The target is a HicB-like antitoxin domain-containing protein from Campylobacterota, with the sequence: MEYIAFIHKEANSYVAVVPDLDYTSSFGNTFTEAVHNIVEACELYAEDEEILPIARSLEVLTKDEDLETNATPQLINIKIEKNVRINVMLPAGLLREVNTKAEETYHGNRSAYIQDLMQRDIAMQI

The starting design was a minibinder of 66 residues: SIEPFFEGAPEKYRRFAIKYLKLFLQAVRKGFSLEVIREFYESFKNEPGAPEKAVEYARKILDRLQ

Backbone model:
């Protein structure tokens, strides 16, 4: 999903802002680091939103009084990794063990436990 | 978690002040140089409508790092 970030130089940093994602902001020591960090910040913002706003055009955005003068517009692409509901069949005994583990270490959040287990297994294969 | 500081702030200036406070807190959390942290603090303190309680909160954090 594409949005426009605005990056400006301050004395000791590059500051990035994405107006369309509630003015999500980040910074870096270099222009490239600021771009990398604003993408990560926007992906985090997007995880908590059910519906993302439609990106406005550069022409509209350049009229925004809340942007720094001399900011460089940068097109960014963010990955939308939202939770998707799936249906699976599990042996009942295994599911009881999964529920017990989730209560011990994930505050009863079974989906968080399963996701963490799957992510760890995927990372081991790389 | 900074929204309570900005209740009653002029709407026109809230967005810049919020931005610099968040950048200040990010710089502190990530362990950036005192130059960068102080720069964001000064930018926040000097924004029109920056709430006095929020400025004091940020100043206390900066004082602990110095």
């Amino acid at each position: 999903m594409e949005y426009i970030a605005f990056i400006h130089k301050e004395a000791n940093s590059y500051v990035a802002v994405v107006p369309d994602l509630d003015y999500t902001s980040s910074f870096g020591n270099t222009f490239t680091e600021a771009v990398h960090n604003i993408v990560e910040a926007c992906e985090l913002y997007a995880e908590d939103e059910e519906i993302l706003p439609i990106a406005r055009s550069l022409e509209v955005l350049t009229k925004d009084e809340d942007l720094e003068t001399n900011a460089t517009p940068q097109l960014i692409n963010i990955k939308i990794e939202k939770n998707v509901r799936i249906n699976v069949m599990l042996p009942a005994g295994l599911l009881r063990e999964v529920n017990t583990k989730a209560e011990e270490t994930y505050h009863g959040n079974r989906s968080a436990y399963i996701q963490d287990l799957m992510q760890r297994d995927i990372a081991m294969q790389i | 978690s900074i929204e309570p500081f900005f209740e009653g702030a002029p709407e026109k200036y809230r967005r810049f002040a919020i931005k610099y406070l968040k950048l200040f807190l990010q710089a502190v959390r990530k362990g950036f140089s005192l130059e960068v942290i102080r720069e964001f603090y000064e930018s926040f303190k000097n924004e029109p409508g920056a709430p006095e309680k929020a400025v004091e909160y940020a100043r206390k954090i900066l004082d602990r790092l110095q």

The site on the target consists of a set of strands and the loops beside them. The strands present His8, Glu10, Ser13, Val15, Val17, Tyr23, Ser25, Ser26 and Phe27, a mixture of nonpolar surface and groups able to form hydrogen bonds. The loops contribute Ala11, Asn12, Asp22 and a largely acidic stretch made of Glu65, Asp66, Leu67 and Glu68.

Every structure and outcome here reflects a computational view of the interface, and none was measured in a laboratory. Each variant was made from, and compared with, the best design up to that point, called the parent sequence. The first parent sequence was the starting design, which the prediction could not place on the target with confidence.

## Variant 1: Phe32→Ala

Phe32, in the loop between the binder's second and third helices, was cut back to alanine. With the starting design's placement uncertain, its aromatic ring had no identifiable partner.

The variant came out behind in the prediction. It had no reliable placement either, so contacts could not explain the result, and Phe32 stayed.

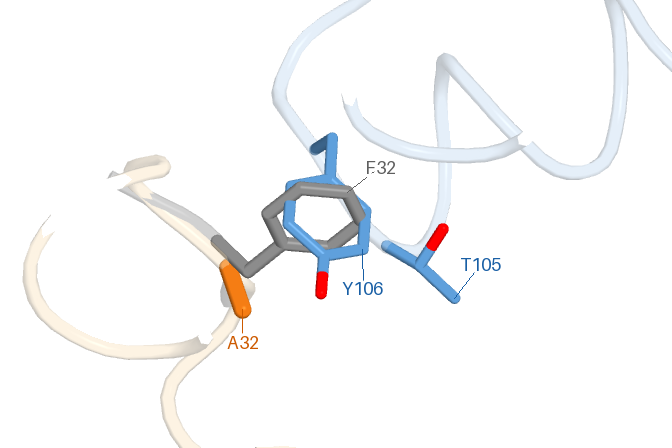
Phe32→Ala with the old binder laid onto the new pose, showing the old side chain in gray, the new one in orange, and target residues Thr105 and Tyr106 in blue. These views use one predicted model apiece and draw its polar contacts as dashes; only those that persist from model to model count as bonds in the text.

## Variant 2: Leu23→Phe

In helix 2 of the binder, Leu23 became phenylalanine, which is also nonpolar but larger, flatter and more rigid. What the leucine touched in the starting design was unknown.

This change was predicted to be harmful and was dropped. The complex remained too uncertain to show whether the extra bulk was responsible.

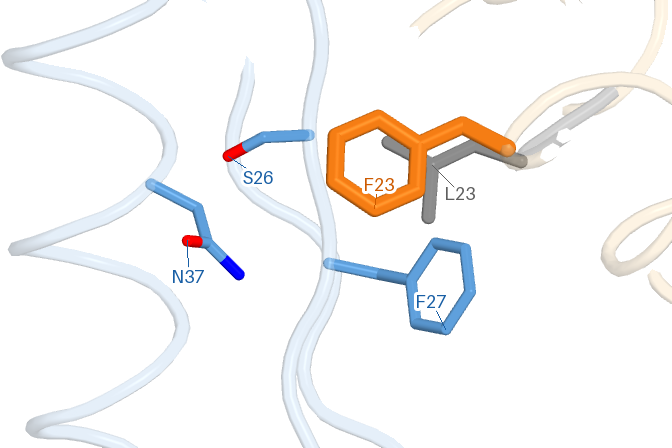
Leu23→Phe near target Ser26, Phe27 and Asn37, with the old binder superimposed on the new pose.

## Variant 3: Lys19→Glu

Replacing binder Lys19 with glutamate turned a positive charge on helix 2 into a negative one. No contacts could be assigned to the lysine.

The reversal was expected to reduce affinity. An added negative charge may be a poor match for a site rich in acidic residues, but without a trustworthy pose for the variant, that reading rested on general chemistry alone.

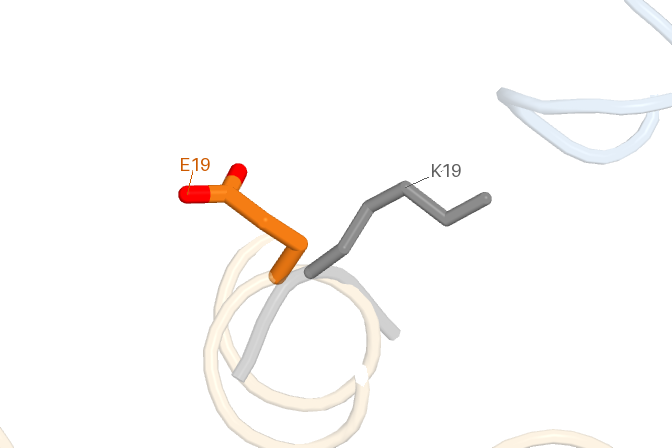
Lys19→Glu with the old binder laid onto the new pose and no target residue near enough to be drawn.

## Variant 4: Lys12→Tyr

Lys12, earlier in the binder's helix 2 and likewise without defined partners, was changed to tyrosine. A flexible, charged chain thus gave way to a neutral aromatic ring.

The prediction put this variant behind the parent sequence. Its position on the target was still unresolved, leaving no structural explanation.

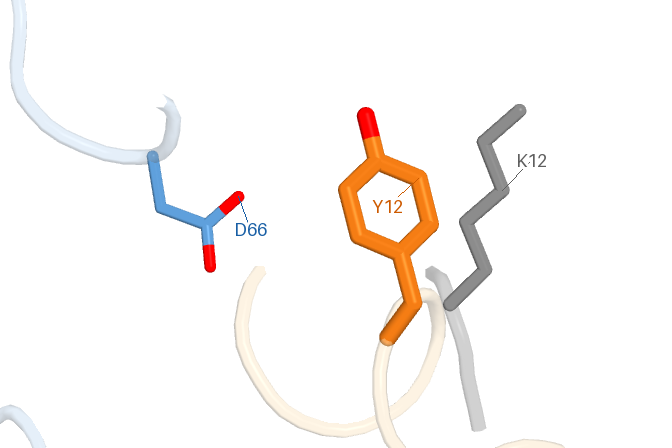
Lys12→Tyr beside target Asp66, with the old binder overlaid on the new pose.

## Variant 5: Glu39→His

On helix 3 of the binder, Glu39 was exchanged for histidine, whose ring is mostly uncharged at neutral pH and can donate or accept hydrogen bonds. The glutamate's contacts were undetermined.

Histidine was predicted to be harmful. It produced no dependable arrangement of the two proteins from which to infer a cause, and the parent sequence kept its glutamate.

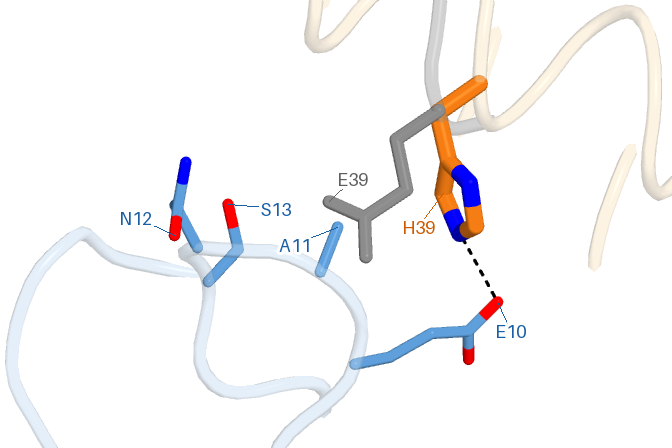
Glu39→His with target Glu10, Ala11, Asn12 and Ser13.

## Variant 6: Tyr20→Arg

Binder Tyr20, in helix 2, became arginine, trading an aromatic ring and its hydroxyl for a long, positively charged side chain. The starting design offered no reliable view of what the tyrosine touched.

Lower affinity was expected for this variant, and its docking stayed ambiguous. The result suggested that adding positive charge was not enough in itself, even against an acidic site.

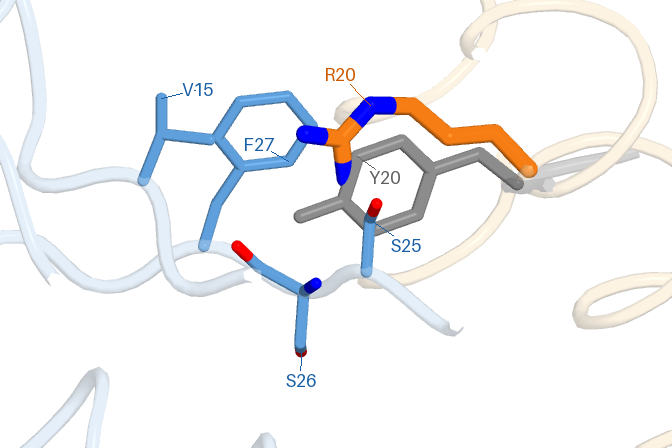
Tyr20→Arg near target Val15, Ser25, Ser26 and Phe27, with the old binder laid onto the new pose.

## Variant 7: Phe40→Glu

Phe40 in the binder's helix 3, with no established target contacts, was replaced by glutamate. This put a carboxylate where a large hydrophobic group had been.

The variant fell behind in the prediction and could not be placed reliably. Burying a charge is costly, so glutamate may have been unsuitable if this position needed to pack against the target or within the binder.

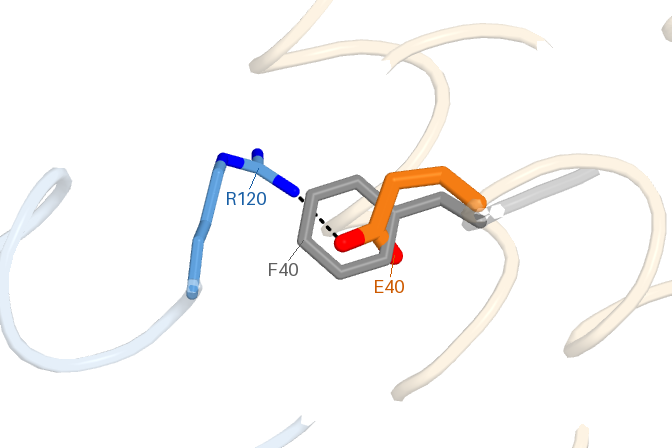
Phe40→Glu and target Arg120, with the old binder superimposed on the new pose.

## Variant 8: Ser43→Tyr

About a turn farther along helix 3, binder Ser43 was changed to tyrosine, which carries its hydroxyl much farther from the backbone. The serine's partners were unknown.

The change was predicted to be harmful, and no credible pose emerged to show why. The starting design remained the parent sequence.

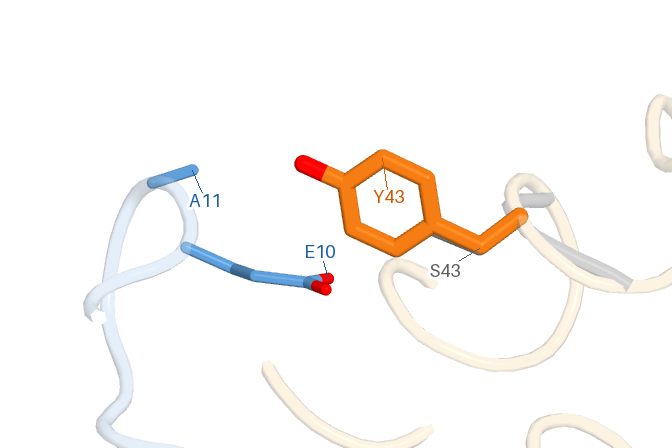
Ser43→Tyr beside target Glu10 and Ala11, with the old binder overlaid on the new pose.

## Variant 9: Glu39→Asp

Binder Glu39 in helix 3, still without assignable contacts, was shortened to aspartate. The negative charge was preserved and one methylene group removed.

This variant came out ahead in the prediction and became the parent sequence. The binder now had a well-defined position, in which Asp39 rested against target Asn12 and formed hydrogen bonds with its side chain and backbone. The shorter side chain probably held the carboxylate at a suitable distance from the donors in this target loop. Acidic residues with the same charge can behave quite differently when hydrogen bond geometry matters.

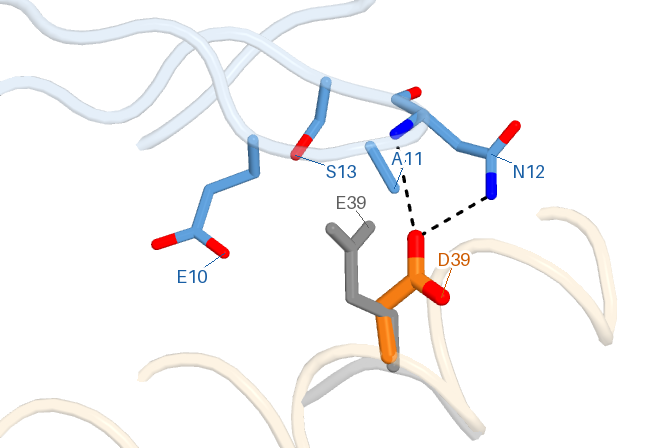
Glu39→Asp with target Glu10, Ala11, Asn12 and Ser13.

## Variant 10: Asp39→Ser

The binder's Asp39, hydrogen bonded to the backbone and side chain of target Asn12, was changed to serine, a smaller and uncharged polar residue.

Serine was expected to reduce affinity sharply, and the binder's placement became uncertain again. Its hydroxyl presumably could not reproduce the carboxylate's hold on Asn12. Together with the glutamate and histidine results, this suggested that position 39 needed both an acidic group and a particular reach. Asp39 was retained.

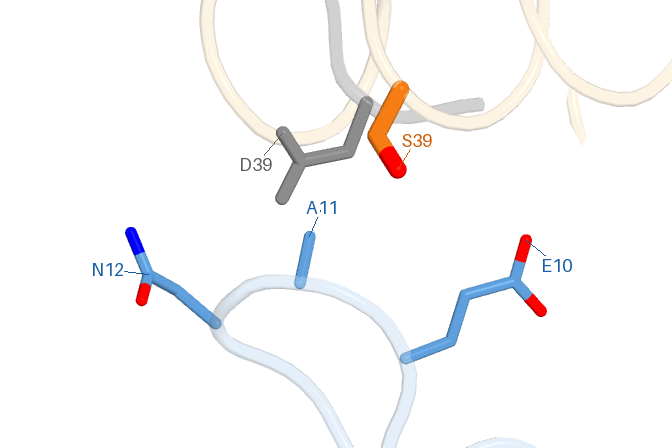
Asp39→Ser with target Glu10, Ala11 and Asn12.

## Variant 11: Phe16→Arg

Phe16, in helix 2 of the binder, lay against target Asp66 and Leu67. It was replaced with arginine.

The change was predicted to be helpful and was carried forward alongside Asp39. Arg16 still lay against target Asp66, but also formed a hydrogen bond to its backbone and a salt bridge with target Glu68. Binder Lys19, meanwhile, lost its own salt bridge to Glu68. Arginine likely suited this acidic loop because it offers surface for packing, hydrogen bond donors and a complementary charge, whereas phenylalanine offers only the first.

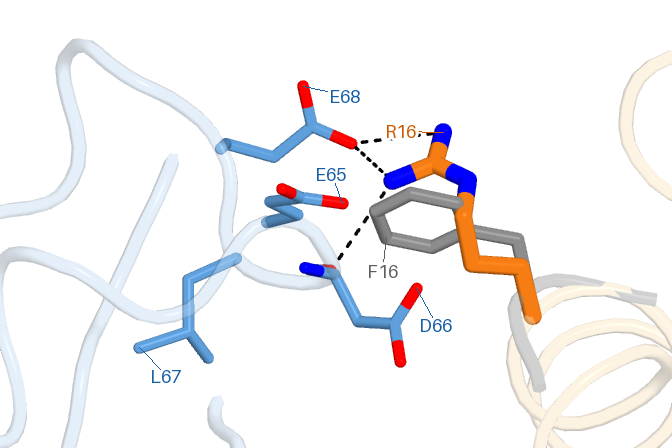
Phe16→Arg beside target Glu65, Asp66, Leu67 and Glu68.

## Variant 12: Phe32→Leu

In the parent sequence, the binder's loop residue Phe32 made contact with target Phe27 and Asn29. Leucine took its place, keeping the position hydrophobic but exchanging a flat ring for a branched chain.

The variant came out far behind in the prediction and no longer had a dependable pose. Leucine's shape may have fitted poorly where the ring had been, though there were no reliable contacts against which to check that idea.

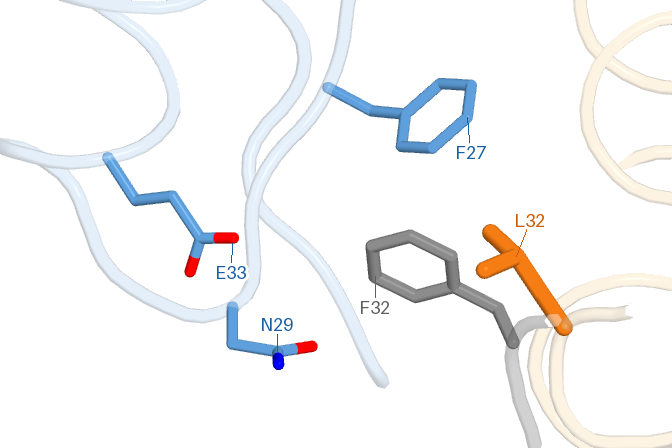
Phe32→Leu with target Phe27, Asn29 and Glu33.

## Variant 13: Lys12→Tyr

Tyrosine was again substituted for binder Lys12, this time in a parent sequence carrying Arg16 and Asp39. The helix 2 lysine only grazed target Asp66.

The substitution was predicted to be harmful here too. Tyr12 made equally marginal contact with Asp66, and farther along the helix, binder Gln26 lost its hydrogen bond to the backbone of target Ser25. The local contacts explained little. Removing a positive charge near the acidic loop, or a small shift of the helix, might have contributed.

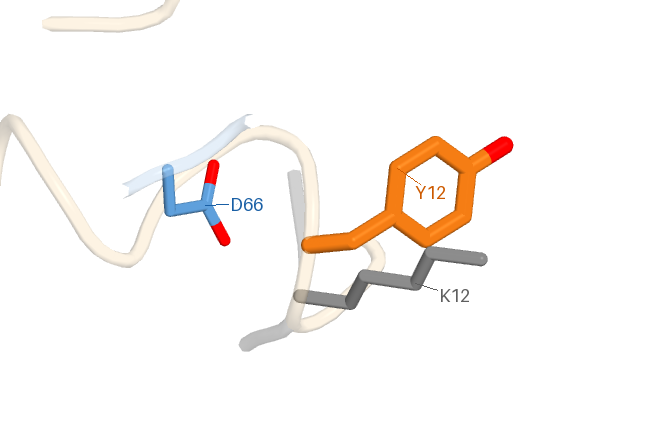
Lys12→Tyr next to target Asp66.

## Variant 14: Lys19→Ile

Binder Lys19, in helix 2, now made only glancing contact with target His8, Val17, Ser25 and Glu68. It was changed to isoleucine, a branched, nonpolar residue.

Isoleucine was expected to enhance affinity, and it joined the parent sequence. Ile19 settled against target Val17 and Tyr23. Elsewhere, binder Tyr20 gained a hydrogen bond to target His8, binder Ser43 gained one to target Glu10, and binder Arg15 moved its salt bridge from target Asp66 to Asp22.

Position 19 apparently faced a hydrophobic patch within an otherwise polar neighborhood, which would also fit the earlier result with glutamate. Better packing there may have helped the surrounding polar groups line up.

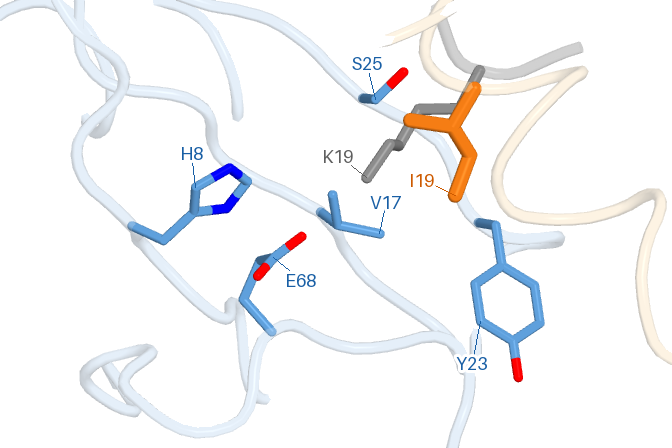
Lys19→Ile among target His8, Val17, Tyr23, Ser25 and Glu68.

## Variant 15: Val36→Leu

Val36, in the binder's helix 3, was nestled against target Asn12, Ser13 and Phe27. Changing it to leucine added a carbon and moved the branch point outward.

The prediction placed the variant behind the parent sequence. Leu36 kept the contact with Phe27 but lost those with Asn12 and Ser13. Binder Lys12 gained a salt bridge with target Glu65, but binder Arg16 lost its hydrogen bond to the target's Asp66 backbone, and binder Glu47 came close to the like-charged target Glu68. Such distant effects suggested that the longer side chain had shifted the binder as a whole.

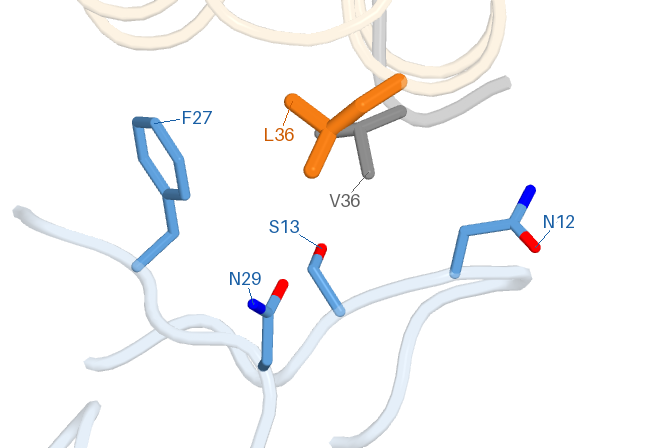
Val36→Leu with target Asn12, Ser13, Phe27 and Asn29.

## Variant 16: Phe32→Ala

Alanine again replaced Phe32 in the binder's loop, now with Arg16, Ile19 and Asp39 present. In this parent sequence, the phenylalanine leaned on target Phe27.

The change was predicted to be helpful and was kept. Ala32 still touched Phe27, and binder Gln26 now packed against that ring as well, perhaps because the smaller residue left room for it to approach.

The same change had come out behind in the starting design, so its benefit seemed to depend on the rest of the interface. Nor was there a simple trend with size, since leucine, between alanine and phenylalanine in bulk, had fallen far behind an earlier parent sequence.

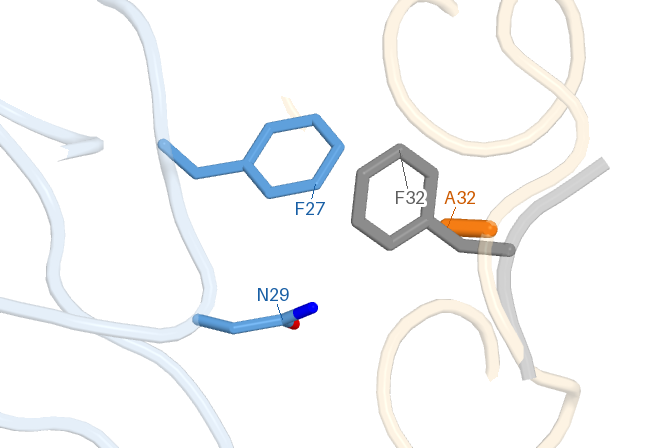
Phe32→Ala beside target Phe27 and Asn29.

## Variant 17: Val36→Arg

Binder Val36 still sat against target Asn12, Ser13 and Phe27 in the updated parent sequence. This helix 3 residue was replaced by the much longer, positively charged arginine.

A large loss of affinity was predicted. Arg36 stayed against Phe27 and formed hydrogen bonds with target Ser13, Asn29 and the backbone of Asn12, but binder Asp39 lost its hydrogen bond to that same backbone. The new bonds probably failed to repay the cost of fitting a bulky, charged group into a small space and disturbing Asp39. A residue can gain contacts while the design as a whole loses ground.

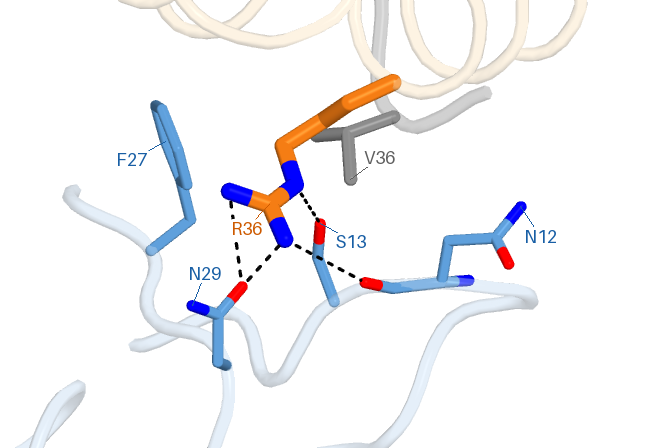
Val36→Arg among target Asn12, Ser13, Phe27 and Asn29.

## Variant 18: Arg16→Val

Arg16, on the binder's helix 2, lay against target Asp66, donated a hydrogen bond to its backbone and paired with target Glu68. It was changed to valine.

The variant came out behind in the prediction, so Arg16 stayed. Val16 still touched Asp66 but made neither polar interaction, and binder Gln26 lost its contact with target Phe27. As with the original phenylalanine, nonpolar contact alone seemed a poorer match for the acidic loop than arginine's charge and hydrogen bonding.

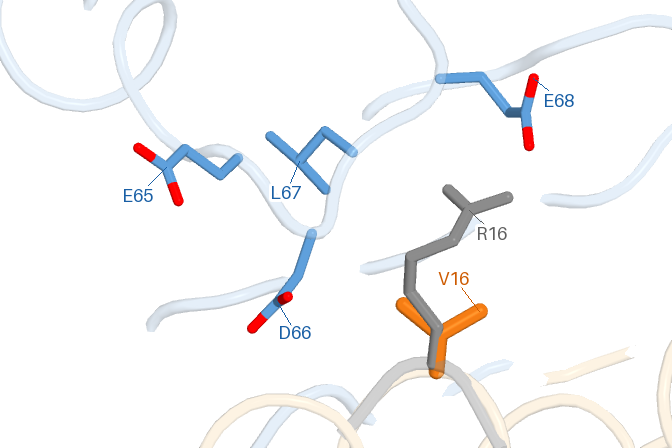
Arg16→Val beside target Glu65, Asp66, Leu67 and Glu68.

## Variant 19: Val36→Lys

Lysine, positively charged but slimmer than arginine, was substituted for binder Val36, the helix 3 residue in contact with target Asn12, Ser13 and Phe27.

This change was predicted to be very harmful. Lys36 preserved those contacts and added a hydrogen bond to target Asn29, yet binder Leu23 lost its packing against target Phe27. Leucine, arginine and lysine all extend farther than valine, and each disrupted a contact made by another binder residue. Excess length was therefore the likely shared problem, with charge perhaps adding to the penalty for arginine and lysine.

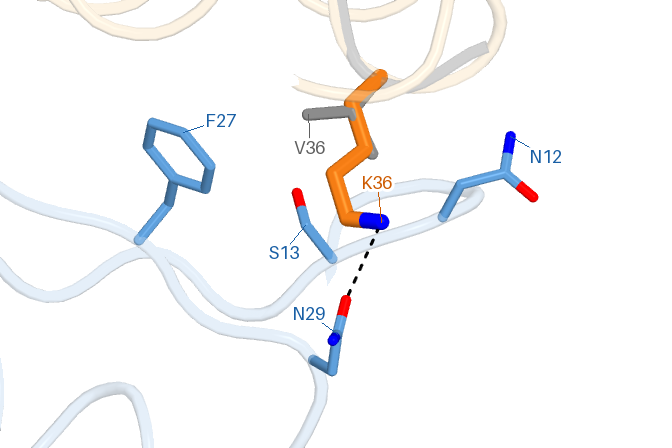
Val36→Lys with target Asn12, Ser13, Phe27 and Asn29.

## The resulting design and the target's preferences

The best design overall was variant 16, which carried Phe16→Arg + Lys19→Ile + Phe32→Ala + Glu39→Asp. It came out far ahead of the starting design in the prediction, and its interface was modelled with confidence.

Its sequence was: SIEPFFEGAPEKYRRRAIIYLKLFLQAVRKGASLEVIRDFYESFKNEPGAPEKAVEYARKILDRLQ

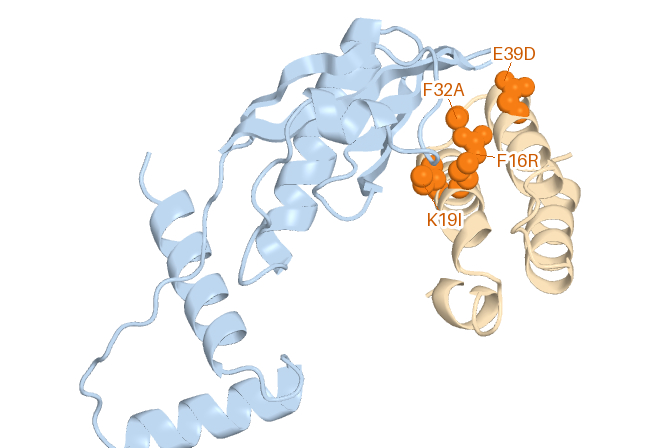
The whole final complex, with the target in pale blue, the binder in pale orange, and the side chains that differ from the starting design as orange spheres.

The predictions favored a binder that covered the nonpolar parts of the target's strands with helices 2 and 3. Target Phe27 was the center of this packing, surrounded by binder Leu23, Gln26, Ala27, Lys30, Ala32, Val36 and Phe40. Binder Leu23 and Phe40 also covered target Val15. Position 19 did best with a hydrophobic side chain, isoleucine, against target Val17 and Tyr23, and position 36 with a compact one, valine. Alanine was preferred at position 32 once the other changes were present.

Around this center, the predictions favored polar groups matched to the target in reach and charge. The clearest cases were a short acidic residue at binder position 39 for target Asn12, and arginine at position 16 for target Asp66 and Glu68. In the final model, binder Arg15 also formed a salt bridge with target Asp22, binder Tyr20 hydrogen bonded to target His8 and Glu10, and binder Gln26 to target Ser26 and the Ser25 backbone. Arg15 and Gln26 were never varied, so their importance was inferred from structure alone.

The changes most strongly disfavored in the binder were long, charged side chains at position 36, serine in place of Asp39, and leucine at position 32. The predictions also argued against leucine at 36, charged residues at 19, nonpolar residues at 16 and tyrosine at 12. More broadly, they disfavored enlarging an already well-fitted side chain when its new hydrogen bonds came at the expense of neighboring contacts with target Asn12 or Phe27.